Side-chain edits in a nanobody designed against peptide-methionine (R)-S-oxide reductase

The target, a bacterial peptide-methionine (R)-S-oxide reductase, had the sequence: MTPSERSYPTTKSEQEWREQLTPEEYAVLRQAGTERPGTGEYTDTKTEGVYACRACGAELFTSETKFDSHCGWPSFYSPLAGDSVEYLEDRSLPGRPRVEVRCANCGSHLGHVFEGEGYDTPTDQRFCINSIAMTLRPKDA

The starting binder, a nanobody (VHH), had the sequence: EVQLVESGGGLVQAGESLRLSCAASGSSSLLGSAGWYRQPPGKQREGVAAILGSKRLKYAESVKGRFAISKANAKNTVYLQMNSLRPEDTAVYYCKVSEDFMPYWGQGTQVTVSS

Computed backbone of the complex, before any changes:
Amino acid sequence: MTPSERSYPTTKSEQEWREQLTPEEYAVLRQAGTERPGTGEYTDTKTEGVYACRACGAELFTSETKFDSHCGWPSFYSPLAGDSVEYLEDRSLPGRPRVEVRCANCGSHLGHVFEGEGYDTPTDQRFCINSIAMTLRPKDA
Amino acid sequence: EVQLVESGGGLVQAGESLRLSCAASGSSSLLGSAGWYRQPPGKQREGVAAILGSKRLKYAESVKGRFAISKANAKNTVYLQMNSLRPEDTAVYYCKVSEDFMPYWGQGTQVTVSS
């Protein structure tokens, strides 16, 4: 199911998104692509601040919930608020269902969430998020 | 169905070495990320070492300079060389492979380091 099949507070045509976003950003945010592990700007970033959706600017995660999962993508154990993201069943990998995480404001693809892996975090959730899908807004900027 | 089988654990004395192996079966490749994690007694799972994509290596600070991760793509196998082992390295060690975010975990192998 694509973002254009659901209603979101921020809505643009896919042509408008293509004009706003680089091809690499569009492939991830609008076409549900996945960055290669270990390549993203924010994978190992420890800067304090808020991570916002690169497409629409809605605030998604805080650095306070970011942790080092050793997975190769930015990882968070909780979104900024319960309604910052939305969840969709993802069966695009045959026999391997996942839960997709989208920006609740514009429907852009962010990544996936996993549970029960045993990480030393308060929630034992891992929001595995494409670095290119986010913009860091530093606390002291 | 992807299955990961760890081997090479055991009981050793402090200062000795062990080499852990993780063989993937039913998997198409190890081209994504692969890593080793450990769960010490009474604690939660923590990252030890990872290969991220083709070349980027990552180590927990507590193991830098003592442990080395490598992989052999032709054998579909990930290794962890553990040198200068300490009692605090005692844990169940788990292999993990990720493809397109999807994690696959091994069953774990026990490493016990006696003083």

In the starting model, the binder's CDR3 placed Phe101 in a pocket lined by target Thr34, Trp73, Gly111, His112, Phe114, Cys128 and Asn130. CDR1 and CDR2 met the target loops around Pro37, Asp44 and His70, while framework residues lay against the loop carrying target Tyr119. Residues are numbered sequentially along each chain, without an antibody numbering scheme.

All structures and outcomes here were computed, and none was checked by experiment. Each trial was made from, and compared with, the best design so far, called the parent.

1. D100E+F101Y was strongly disfavored by the calculation. In the parent, Asp100 hydrogen-bonded to target Thr34 and formed a salt bridge with target Arg98, while Phe101 filled the adjacent pocket. The variant could not be placed reliably on the target. A longer acid may have upset the polar contacts, or the added hydroxyl may have crowded the pocket, but the two effects could not be separated.

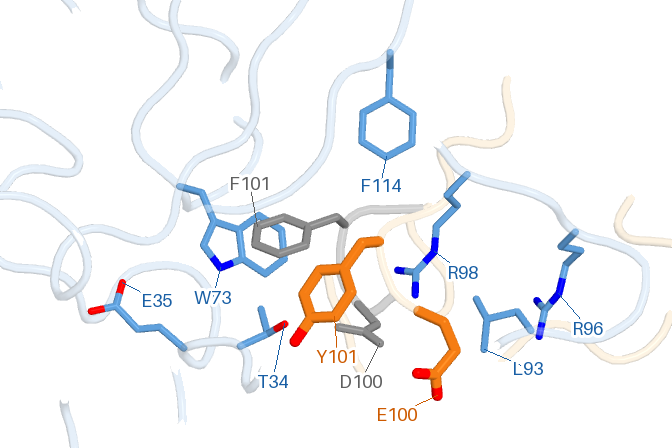
D100E+F101Y near target Thr34, Trp73, Arg98 and Phe114, with old side chains in gray, new ones in orange and target residues in blue. These views use one predicted model apiece and draw its polar contacts as dashes; the text goes by what most predictions agree on, which may be fewer bonds.

2. G32S+A34V+L52Q gave a much higher predicted affinity and became the parent. Binder Leu52 had rested against target Gly38 and Gly72; Gln52 kept the Gly72 contact and added a hydrogen bond to the backbone of target His70, which lost its bond to binder Tyr37. An amide plausibly suited this exposed backbone better than a hydrocarbon. In CDR3, Phe101 gained a backbone hydrogen bond to target Arg126, and Met102 reached target Phe114. Binder position 32 still only grazed target Pro37 and position 34 made no lasting contact, but either could have helped indirectly, so the credit belonged to the set.

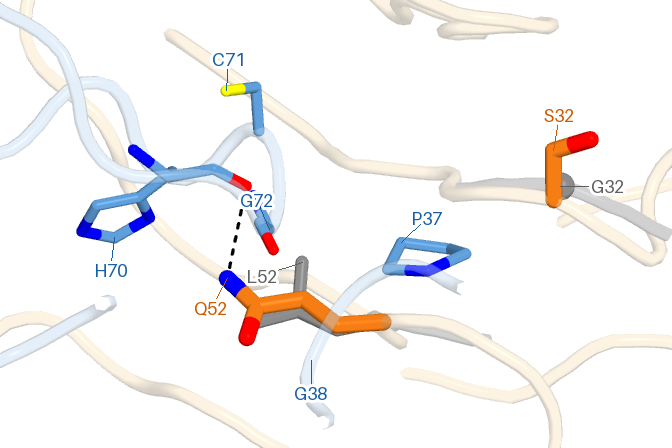
G32S and L52Q with target Pro37, Gly38, His70 and Gly72.

3. Q52I+L57I+F101M left predicted affinity about the same, and the parent was retained. Ile52 gave up the hydrogen bond to target His70 and lay against target Pro37 and Gly72, while position 57 stayed off the interface. Met101 kept target Thr34, Trp73 and Cys128, exchanging the ring's other contacts for Ile129 and Asn130. Binder Asp100 lost its salt bridge. Gains and losses may have cancelled.

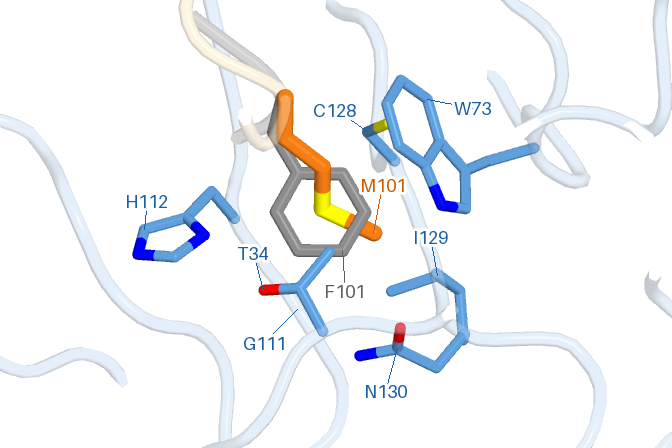
F101M among target Thr34, Trp73, Cys128, Ile129 and Asn130.

4. With S33D, predicted affinity was far lower. Binder Ser33 had touched target Pro37 and hydrogen-bonded to the backbone of Cys71, and no dependable complex emerged for the variant. Aspartate is charged and normally cannot donate a side-chain hydrogen bond, so it was probably a poor partner for this stretch of backbone.

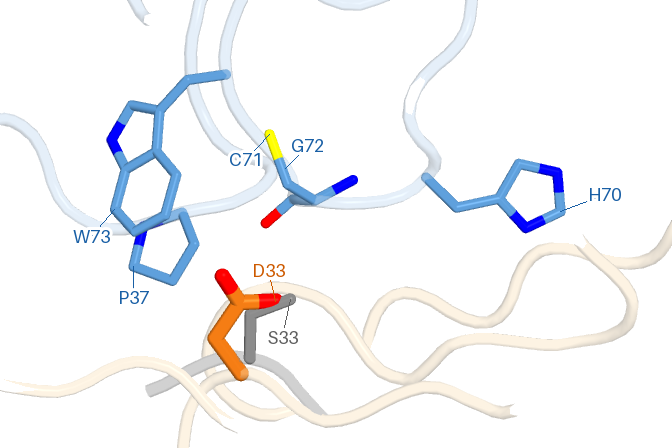
S33D, overlaid on the parent's pose, beside target Pro37, Cys71 and Trp73.

5. The calculation strongly disfavored Q52R+F101H+M102A. His101 kept the pocket packing and added hydrogen bonds to target Trp73, His112, Asn130 and the Cys128 backbone, yet these may not have repaid the cost of burying a polar ring. Arg52 lost the bond to target His70 and paired with target Asp44, while binder Arg56 lost its own bridge to that residue. Ala102 no longer reached target Arg96. Any of the edits could have contributed, and new polar contacts alone did not make a better design.

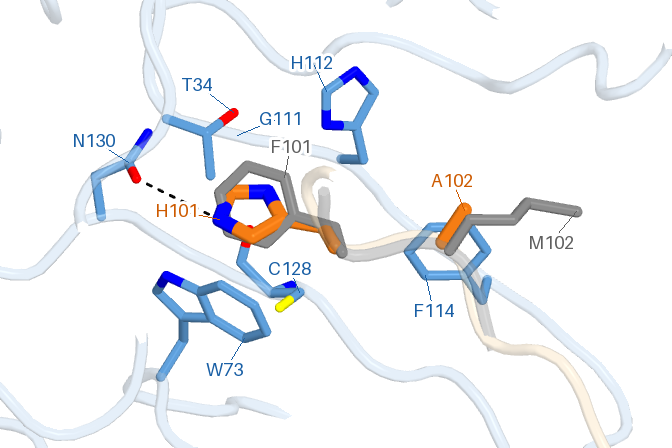
F101H and M102A with target Trp73, His112, Phe114, Cys128 and Asn130.

6. S98Y+F101Y+P103L lowered predicted affinity sharply. In the parent, Ser98 sat against target Trp73, and Pro103 against target Phe114 and Glu117, flanking the pocket residue. All three edits added bulk, and the variant's placement was too uncertain to interpret. Crowding was a likely cause, though no single edit could be blamed.

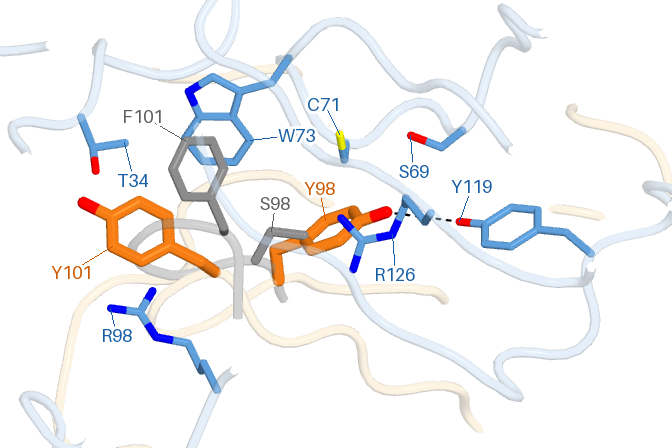
S98Y and F101Y near target Thr34, Trp73, Tyr119 and Arg126.

7. P103R alone was heavily disfavored by the calculation. The proline had packed against target Phe114 and Glu117. Although arginine might in principle pair with that glutamate, the model found no convincing arrangement. Proline's compact ring and its restraint on the CDR3 backbone may both have mattered.

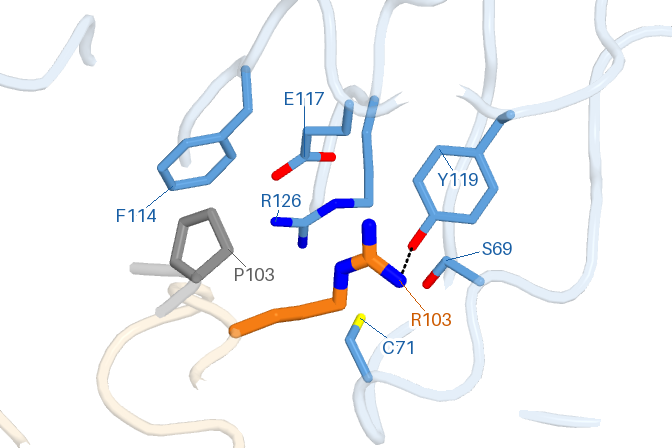
P103R with target Phe114, Glu117, Tyr119 and Arg126.

8. Predicted affinity was much lower for S32A+G53S+S98G. Binder Ser32 and Gly53 had only brushed target Pro37, whereas Ser98 had packed against target Trp73. The variant yielded no trustworthy contacts. Glycine at 98 may have removed packing and loosened CDR3, or a side chain at 53 may have disturbed the CDR2 turn.

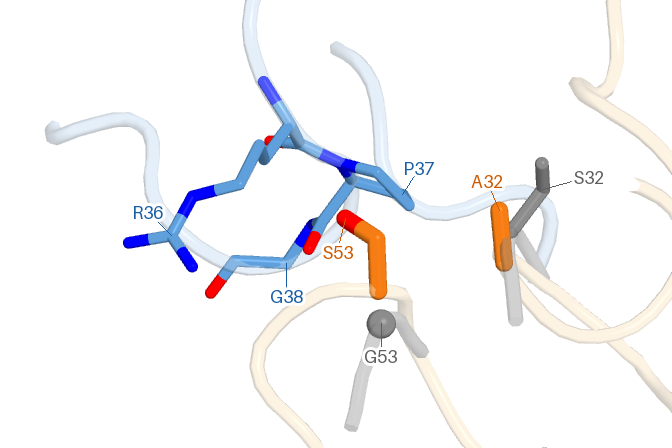
S32A and G53S, overlaid on the parent's pose, beside target Arg36, Pro37 and Gly38.

9. F101L caused a large drop in predicted affinity. Leu101 retained target Thr34 and Trp73 but lost Gly111, His112, Phe114 and Cys128, along with the backbone bond to Arg126. Next to it, binder Asp100 lost its hydrogen bond to target Thr34 and its salt bridge with Arg98. Hydrophobicity alone seemed insufficient: the short, branched leucine probably lacked the reach or shape to fill the pocket.

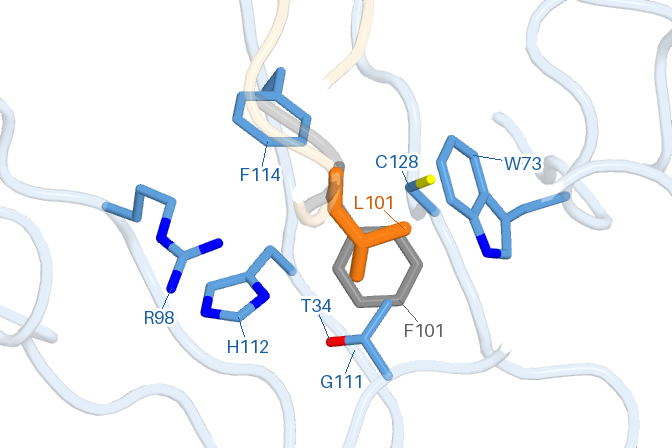
F101L among target Thr34, Trp73, His112, Phe114 and Cys128.

10. S32G+S33N was disfavored by the calculation. Asn33 preserved both the packing against target Pro37 and the hydrogen bond to the Cys71 backbone. Gly32 lost a marginal contact with target Pro37, and binder Arg45 gained packing against target Gly118. These small shifts did not explain the decline.

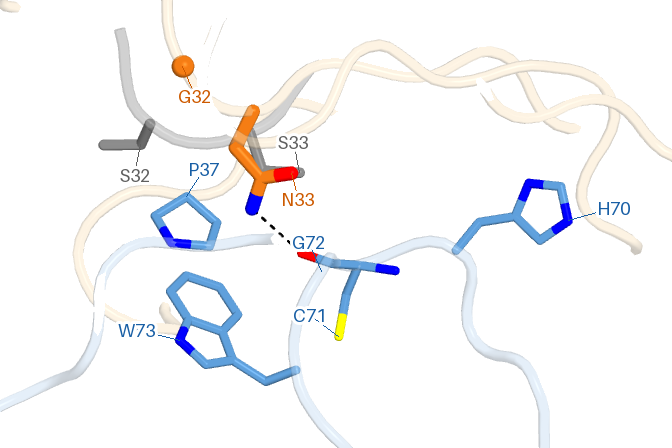
S32G+S33N beside target Pro37, Cys71 and Trp73.

11. For A50P, predicted affinity fell steeply. Binder Ala50 had made only glancing contact with target His70, and the variant had no well-defined position on the target. Proline removes a backbone hydrogen-bond donor and fits poorly within a strand, so the damage may have been to the binder's own structure at the base of CDR2.

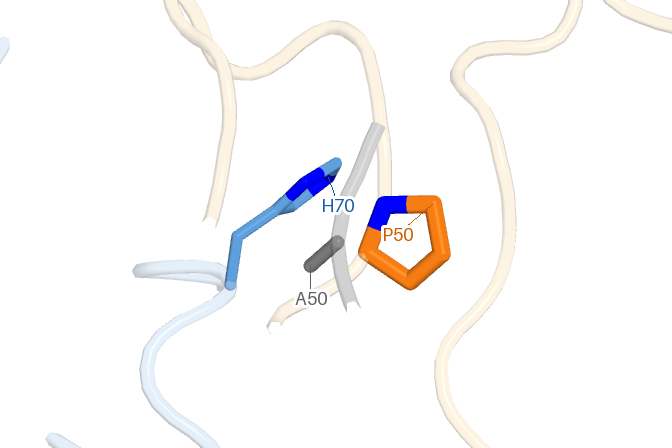
A50P, overlaid on the parent's pose, next to target His70.

12. L31Q+S54G was favored by the calculation and was carried forward. Unlike the leucine, Gln31 lightly touched target Pro37, while position 54 remained without a steady contact. Binder Gln52 gained packing against target Gly38, but Ser33 lost its packing against target Pro37 and Arg56 its hydrogen bond to the target's Gly38 backbone. The contacts offered no clear reason for the gain, which may have come from a small adjustment of the loops.

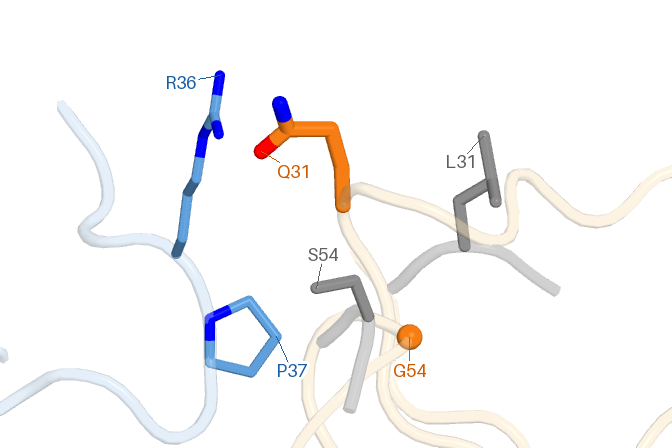
L31Q+S54G near target Arg36 and Pro37, with the earlier binder overlaid on the variant's pose.

13. F101M, this time alone, raised predicted affinity and gave the new parent. Met101 kept target Thr34, Trp73, Gly111, Phe114 and Cys128, lost His112 and the backbone bond to Arg126, and added Ile129 and Asn130. Binder Met102 shifted from target Phe114 to Leu93. A flexible, unbranched side chain probably followed the pocket better than phenylalanine or leucine, as might be expected for an enzyme that acts on oxidized methionine. In trial 3, the accompanying edits or the different parent may have masked this benefit.

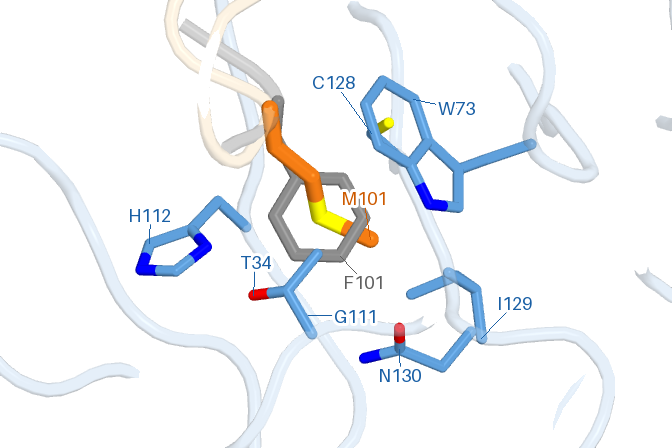
F101M with target Thr34, Trp73, Gly111, Cys128, Ile129 and Asn130.

14. R56N was neither favored nor disfavored by the calculation, so the parent stood. Binder Arg56 had packed against target Gly38 and formed a salt bridge with Asp44; Asn56 merely skimmed Gly38, while binder Gln31 gained contact with target Arg36. The bridge appeared dispensable, perhaps because binder Lys58 also paired with target Asp44.

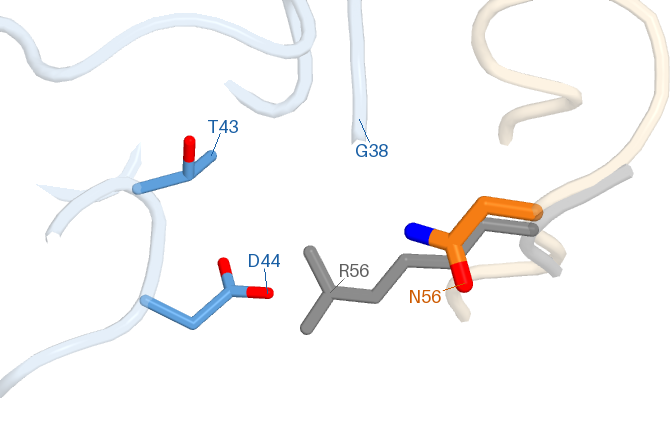
R56N beside target Gly38, Thr43 and Asp44.

15. S33N+D100N+M101F had a far lower predicted affinity. No credible complex was obtained to compare with the parent, in which Ser33 bonded to target Cys71, Asp100 engaged target Thr34 and Arg98, and Met101 filled the pocket. D100N removed the charge needed for the salt bridge, M101F reversed a favored edit, and S33N had already appeared in a disfavored pair. The penalties may have accumulated.

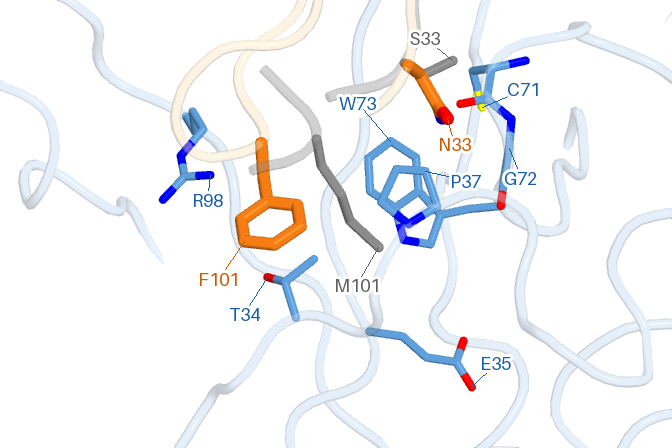
S33N and M101F, overlaid on the parent's pose, with target Thr34, Pro37, Cys71 and Trp73.

The best design came from trial 13 and carried L31Q+G32S+A34V+L52Q+S54G+F101M. Its interface was modelled with confidence, and its predicted affinity was much higher than that of the starting binder.

Its sequence was: EVQLVESGGGLVQAGESLRLSCAASGSSSLQSSVGWYRQPPGKQREGVAAIQGGKRLKYAESVKGRFAISKANAKNTVYLQMNSLRPEDTAVYYCKVSEDMMPYWGQGTQVTVSS

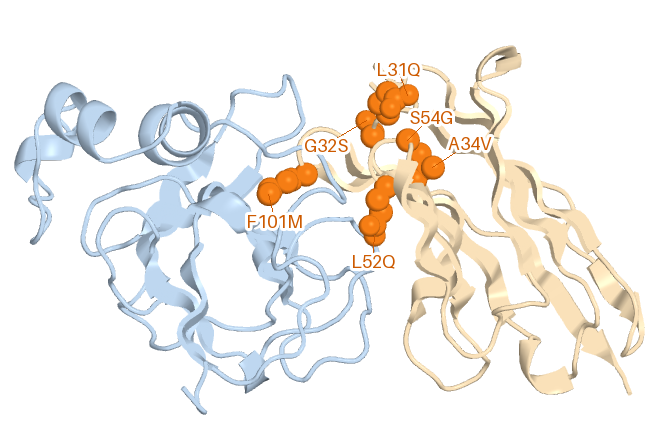
The whole final complex, with the target in pale blue, the binder in pale orange and side chains that differ from the start as orange spheres.

At the center of the interface, the predictions favored a long, flexible, nonpolar side chain at binder position 101, in the pocket around target Trp73 and Cys128. Methionine did best, phenylalanine was workable and leucine was poor; tyrosine and histidine appeared only in strongly disfavored combinations. Around it, the favored CDR3 kept a small Ser98 against target Trp73, an acidic Asp100 for target Thr34 and Arg98, Met102 across target Leu93, Arg96 and Arg98, and Pro103 against target Phe114.

Along the target backbone at His70 and Cys71, the predictions favored neutral hydrogen-bonding side chains, Gln52 and Ser33, although the glutamine was never tested alone. Binder Lys58 supplied positive charge for target Asp44 and Asp68, and binder Tyr37, Gln44, Arg45, Lys96 and Trp105 held the target loop from Glu117 to Asp120; none of these was varied. Binder Arg56 could be replaced by asparagine without evident cost. Besides leucine at 101, the clearest things to avoid in the binder were an acid at 33, proline at 50 and arginine in place of Pro103.